The target is deoxycytidylate deaminase from Streptomyces.

Target sequence: MLSFLDVALKQAARSKCRYRVGAVLVKGGRVLAHSSNRYRNAPSVDFRFATFHAEEVLLRRSSPPQGAVVYVARVNRAGEPQMARPCPRCQRALISSGVTLVHYTTAAGRETLSLA

Starting minibinder sequence: SSEEIRFKRIMLLVFLSAFEMEVRESGGNTEYALEFVELLDNAIEAVKRGDVEAAERYLEEARKAFEKMPEEDKDFAEFLLSELESLIEMKKNQ

Predicted complex (target, then binder):
């Protein structure tokens, strides 16, 4: 089963930077954007992700979350997940931009932060 | 479109937060990299309010901070600069 955080992890693995990060933006059950911090000459964000297979959405028996949802993954050079919880400043900016929920990696697993 | 600009702002904020975290965890000299973070935050906010001229001034200052930060931070910081430049260009063409 593919989650959007798994998509963010796959995006992070595409980075060749020392600090490898991937992110997915979801609203209404649809992926609106996904990206990684790639080398400087790589395309960064895909805004036209209309056909992304969203098994997470199909398994839900209720309406999709109402606000925009961020999934962020950080991995080290060995591919191991690392803490990616947004800092307080970023949290405030995300709230003002309509983000209500953040799913993020930690070294121990996966956690969720409600911004609503 | 305005929605695409909002989405790009959100994504840029997320990556900027991750960069700040990496900088603070690195144990190296953080002064110019953290100045860069603040300048990018200010530029993103300027784009949100429609103040392209302010965003461009913050971008110029961010480039100066970029040149002074440790080399190990520059790969990620260059990605952030490129994304901010793209965001500003999208706003100018709206």
């Amino acid at each position: 089963m593919l989650s959007f955080l798994d998509v963010a992890l796959k995006q992070a693995a595409r980075s060749k930077c020392r600090y490898r990060v991937g992110a997915v933006l979801v609203k209404g059950g649809r992926v609106l954007a996904h990206s990684s911090n790639r080398y400087r000459n790589a395309p960064s964000v895909d805004f036209r992700f209309a056909t992304f297979h969203a098994e997470e959405v199909l398994l839900r028996r209720s309406s999709p979350p109402q606000g925009a949802v961020v999934y962020v993954a950080r991995v080290n050079r060995a591919g191991e997940p690392q803490m990616a919880r947004p800092c307080p400043r970023c949290q405030r900016a995300l709230i003002s931009s309509g983000v209500t929920l953040v799913h993020y990696t930690t070294a121990a697993g996966r956690e969720t932060l409600s911004l609503a | 479109s305005s929605e695409e600009i909002r989405f790009k702002r959100i994504m840029l904020l997320v990556f900027l937060s991750a960069f700040e975290m990496e900088v603070r965890e690195s144990g190296g000299n953080t002064e110019y990299a953290l100045e860069f973070v603040e300048l990018l935050d200010n530029a993103i906010e300027a784009v949100k309010r429609g103040d392209v001229e302010a965003a461009e001034r913050y971008l110029e200052e961010a480039r100066k901070a970029f040149e002074k930060m440790p080399e190990e931070d520059k790969d990620f910081a260059e990605f952030l600069l490129s994304e901010l430049e793209s965001l500003i260009e999208m706003k100018k063409n709206q």

All structures and binding outcomes here are computed predictions, not measurements.

## Round 1: M11Y

Binder Met11, on helix 1, rests against target Ala23, Ala33 and His34. Replacing it with tyrosine is predicted to diminish binding, and the edit is dropped. The ring lies against target Ser35 and Pro43 instead, which suggests it is too bulky or rigid for the space methionine fills.

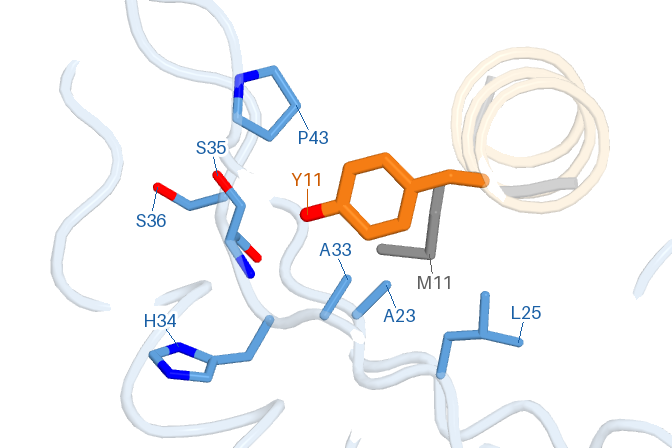
M11Y near target Ala23, Ala33, His34 and Ser35, with the old side chain gray, the new one orange and target residues blue. Only one of the repeated predictions is pictured each time, with dashes for its possible hydrogen bonds; the text counts only contacts that most of the models share.

## Round 2: M11L

The same methionine, beside target Ala23, Ala33 and His34, becomes leucine. This variant is predicted to bind about as well as the parent sequence, the best design so far, which stays in place. Leucine loses His34 but still reaches both alanines, so an aliphatic side chain of similar size seems sufficient.

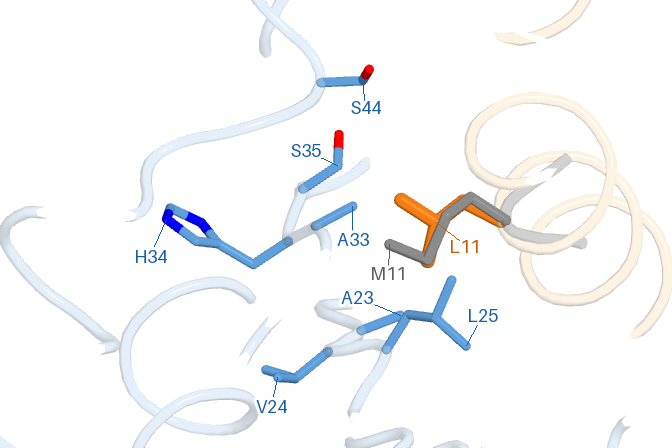
M11L with target Ala23, Ala33 and His34.

## Round 3: F79P

On binder helix 4, proline replaces Phe79, which touches target Ser36 and Asn37. Predicted binding hardly changes, and Phe79 stays. Proline meets target Phe47 instead, while binder Met21 picks up target Arg85. These contacts may offset the missing ring, although proline usually strains a helix.

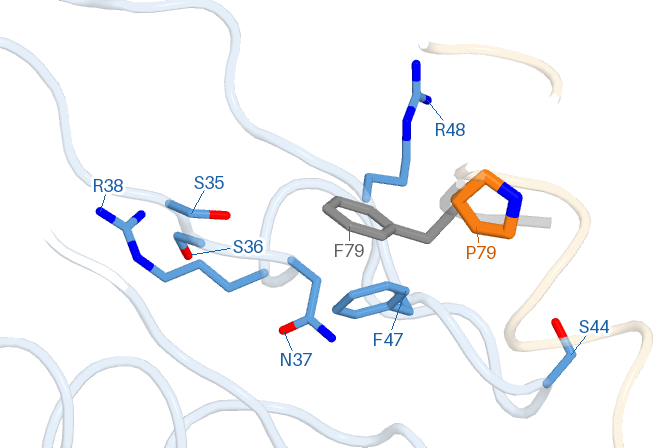
F79P with target Ser36, Asn37 and Phe47.

## Round 4: V14L

Binder Val14, on helix 1, sits against the target's strand residues Val70 and Val72. With leucine here, the design underperforms in silico and is set aside. Leucine keeps Val70 but trades Val72 for target Leu94. Both side chains are hydrophobic, so the likely problem is fitting a longer one into a snug site.

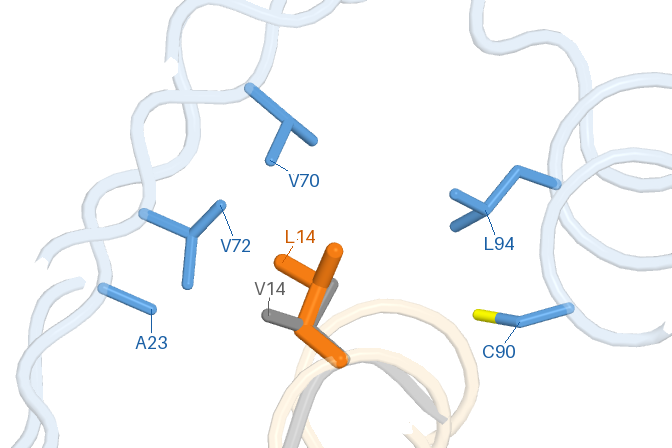
V14L among target Val70, Val72 and Leu94.

## Round 5: R9K

Lysine replaces binder Arg9, a helix 1 residue that hydrogen-bonds to target Ser97. The edit is predicted to leave binding much the same and is not kept. Lysine only grazes Ser97, suggesting that the hydrogen bond contributes little.

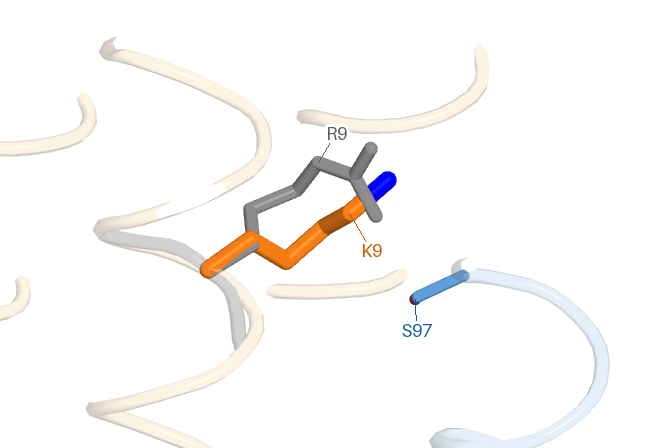
R9K beside target Ser97.

## Round 6: R9H

Binder Arg9, with its hydrogen bond to target Ser97, now becomes histidine. The variant roughly matches the parent sequence in silico, so arginine remains. Histidine preserves the bond, and binder Lys48 and Asp75 gain hydrogen bonds to the target backbone at Ser96 and Arg18, without evident benefit. Position 9 appears to accept various polar side chains.

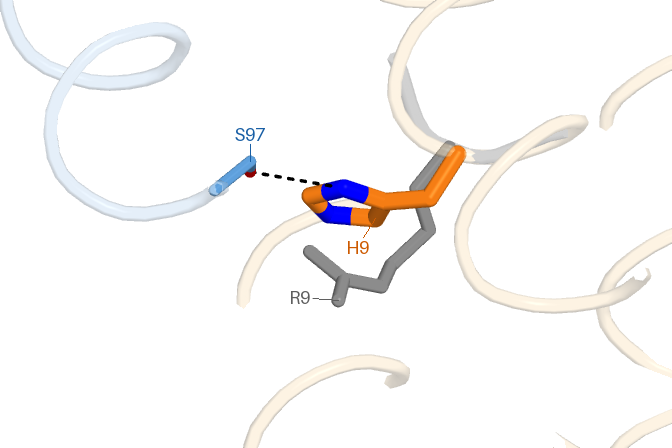
R9H beside target Ser97.

## Round 7: F76Y

Binder Phe76, on helix 4, lies across target Tyr19, Val21 and Asn37. Adding a hydroxyl to make tyrosine has little predicted effect on binding, and the edit is not adopted. The new ring touches the same residues, so the hydroxyl seems to be accommodated without adding anything useful.

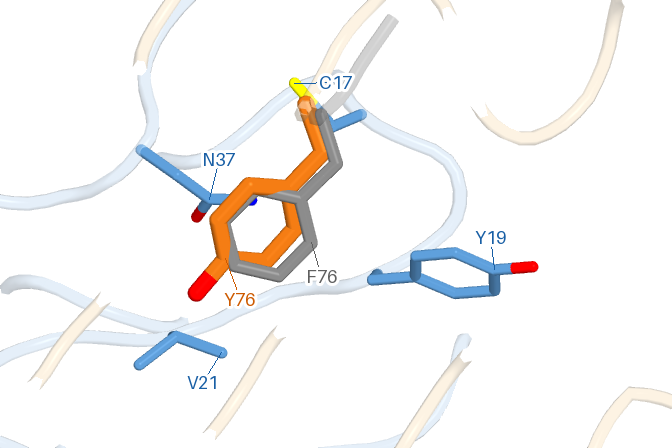
F76Y with target Tyr19, Val21 and Asn37.

## Round 8: F15W

Tryptophan replaces binder Phe15, which reaches from helix 1 to cover target Val21, Gly22, Ala23, Ser35, Ser36 and Asn37. The design is predicted to bind far worse and is discarded. Tryptophan retains only Val21 and Ser35, and binder Phe79 loses target Ser36. The larger ring probably cannot settle into the space over Gly22.

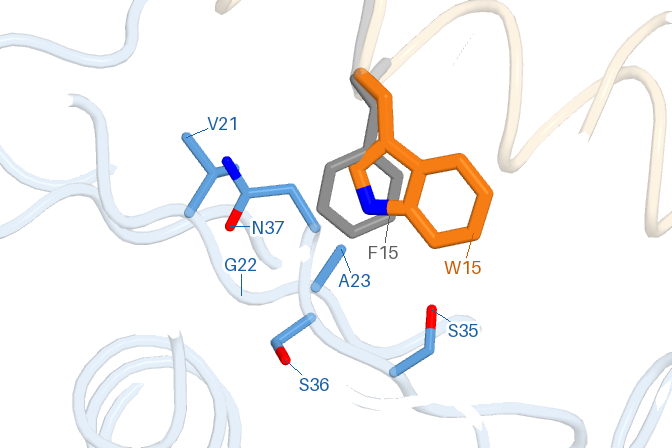
F15W with target Val21 to Ala23 and Ser35 to Asn37.

## Round 9: E22A

Binder Glu22, on helix 1, leans on target Tyr19 and forms a salt bridge with target Arg74. Trimming it to alanine is predicted to boost binding greatly, and E22A enters the parent sequence.

Alanine keeps Tyr19, but both it and binder Met21 lose touch with Arg74. Binder Asp75 gains a hydrogen bond to the backbone of target Arg18, though that bond also appears in round 6 without benefit. A small, helix-favoring residue may relieve crowding or avoid the cost of partly burying a charge.

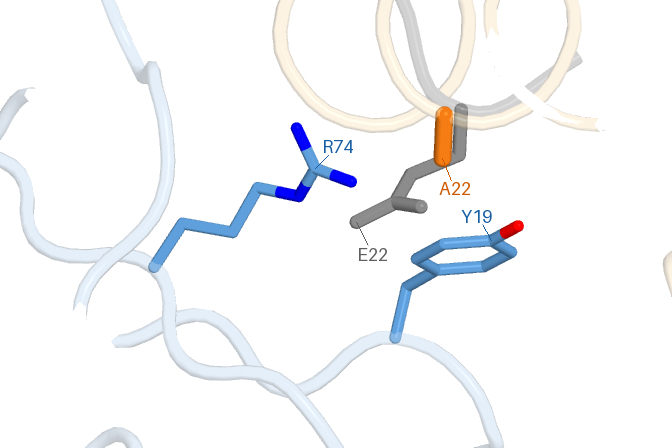
E22A with target Tyr19 and Arg74.

## Round 10: E83G

Glycine replaces binder Glu83 on helix 4, which has no consistent target contact in the new parent sequence. The two designs perform about equally in silico, and Glu83 is retained. Glycine merely brushes target Val45, so this position probably matters little to the interface.

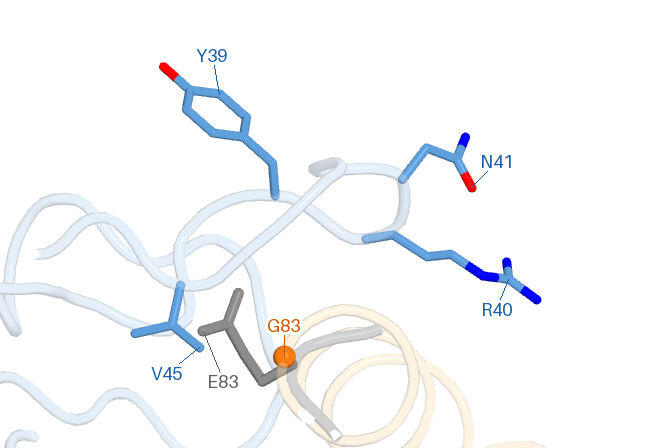
E83G near target Arg40 and Val45.

## Round 11: K48F

Binder Lys48, on helix 2, touches target Ser96 and is changed to phenylalanine. Binding is predicted to stay about level, and the edit is left out. The ring finds no lasting partner, and binder Arg6 loses its hydrogen bond to the backbone of target Ser97. Both lost contacts appear dispensable.

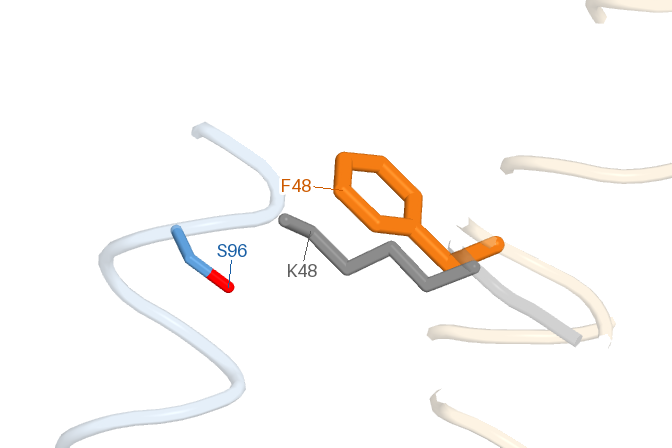
K48F near target Ser96.

## Round 12: F76I

Isoleucine takes the place of binder Phe76, the ring against target Tyr19, Val21 and Asn37. This is predicted to diminish binding sharply, so Phe76 stays. Isoleucine touches target Cys17 and Tyr19 but misses Val21 and Asn37, and a new salt bridge from binder Asp73 to target Arg18 does not compensate. Since tyrosine is tolerated, the site seems to need the reach and flat face of an aromatic ring.

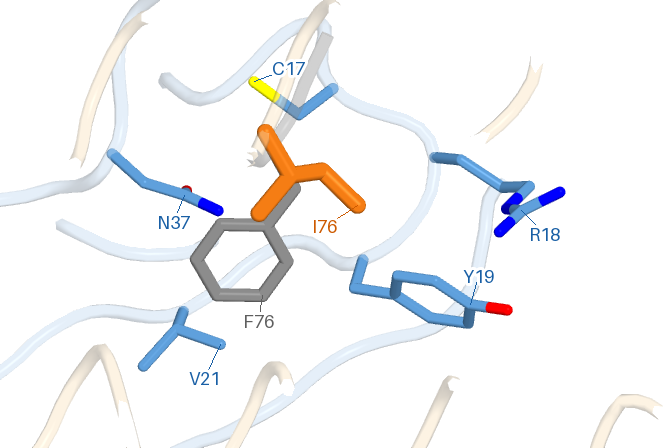
F76I with target Cys17, Tyr19, Val21 and Asn37.

## Round 13: D41F

On helix 2, binder Asp41 lies against target Arg89 and forms a salt bridge with it. The phenylalanine variant outperforms the parent sequence in silico, and D41F is carried forward with E22A. The ring still rests on Arg89, while binder Val14 gains target Leu94. Covering the arginine with a broad nonpolar surface may be worth more than the salt bridge, especially with other binder acids nearby to pair with its charge.

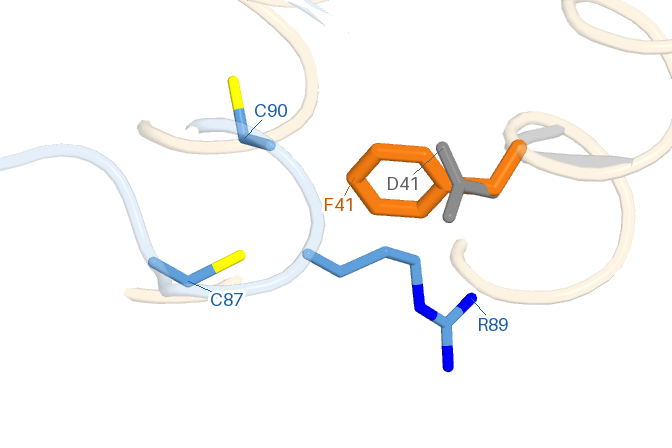
D41F with target Cys87, Arg89 and Cys90.

## Round 14: E38D

Binder Glu38, also on helix 2, makes a salt bridge with target Arg89 and is shortened to aspartate. The result is predicted to bind better and becomes the parent sequence. The bridge persists, while binder Val14 loses target Leu94 and binder Met21 loses target Ala84. These contacts do not explain the gain, though a shorter side chain may give up less freedom in forming the bridge.

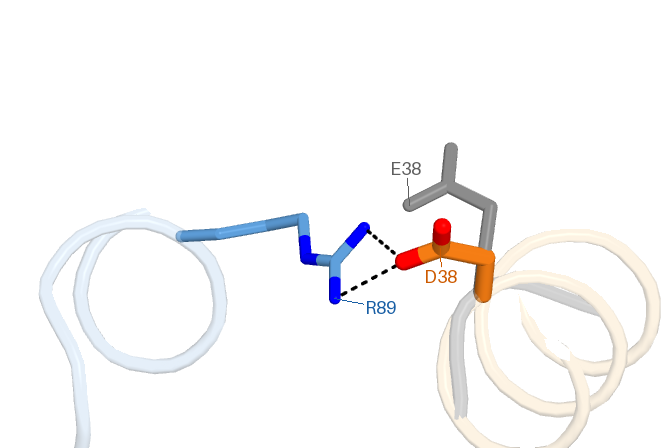
E38D beside target Arg89, with the old binder overlaid on the new pose.

## Round 15: F79Y

Tyrosine replaces binder Phe79, which contacts target Ser36 and Asn37. Predicted binding is essentially unchanged, and the parent sequence stands. Tyrosine holds both contacts and adds a hydrogen bond to target Ser35, perhaps just replacing one to water. Together with the proline result, this suggests a permissive position.

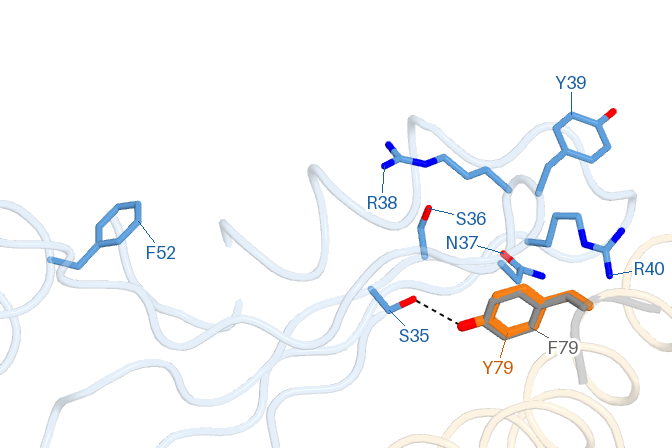
F79Y with target Ser35, Ser36 and Asn37.

## Round 16: F15Q

Binder Phe15, spanning target Val21 to Ala23 and Ser35 to Asn37, becomes glutamine. In silico the variant is on a par with the parent sequence, which keeps Phe15.

Glutamine touches Val21 and Asn37 and hydrogen-bonds to Ser35 and the Val21 backbone. Binder Met11 spreads onto target Val24, Leu25 and Ser35, while contacts elsewhere lapse, including binder Phe41 with target Ala93. Unlike tryptophan, slender glutamine probably fits the site and makes up for lost packing with hydrogen bonds.

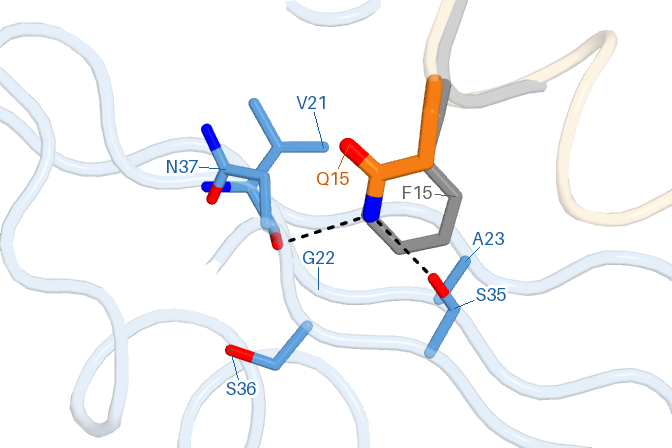
F15Q with target Val21, Ser35 and Asn37.

## The final design and what the target favors

The best design combines E22A, D41F and E38D and is predicted to bind far better than the starting minibinder.

Final sequence: SSEEIRFKRIMLLVFLSAFEMAVRESGGNTEYALEFVDLLFNAIEAVKRGDVEAAERYLEEARKAFEKMPEEDKDFAEFLLSELESLIEMKKNQ

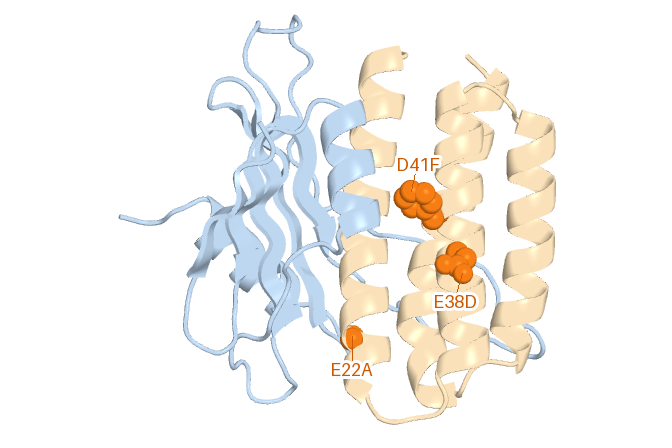
The final complex, with the target pale blue, the binder pale orange and side chains that differ from the start as orange spheres.

In the modelled complex, binder helix 1 carries the core of the interface, laying Phe7, Ile10, Met11, Val14 and Phe15 against the target's strands. The predictions favor a close fit here: methionine or leucine at 11, compact valine at 14, and phenylalanine or hydrogen-bonding glutamine at 15. Beside target Tyr19, they favor small, neutral alanine over glutamate at binder position 22 and an aromatic ring at 76. Around target Arg89, they prefer phenylalanine at binder position 41 together with a short acid at 38.

Binder positions 9, 48, 79 and 83 tolerate the edits tried without predicted gain. The changes to avoid, by these predictions, are extra bulk in the core (tyrosine at 11, leucine at 14, tryptophan at 15) and loss of the ring at 76. A salt bridge alone is a poor reason to keep a residue, since the edits that remove those at 22 and 41 are both predicted to boost binding.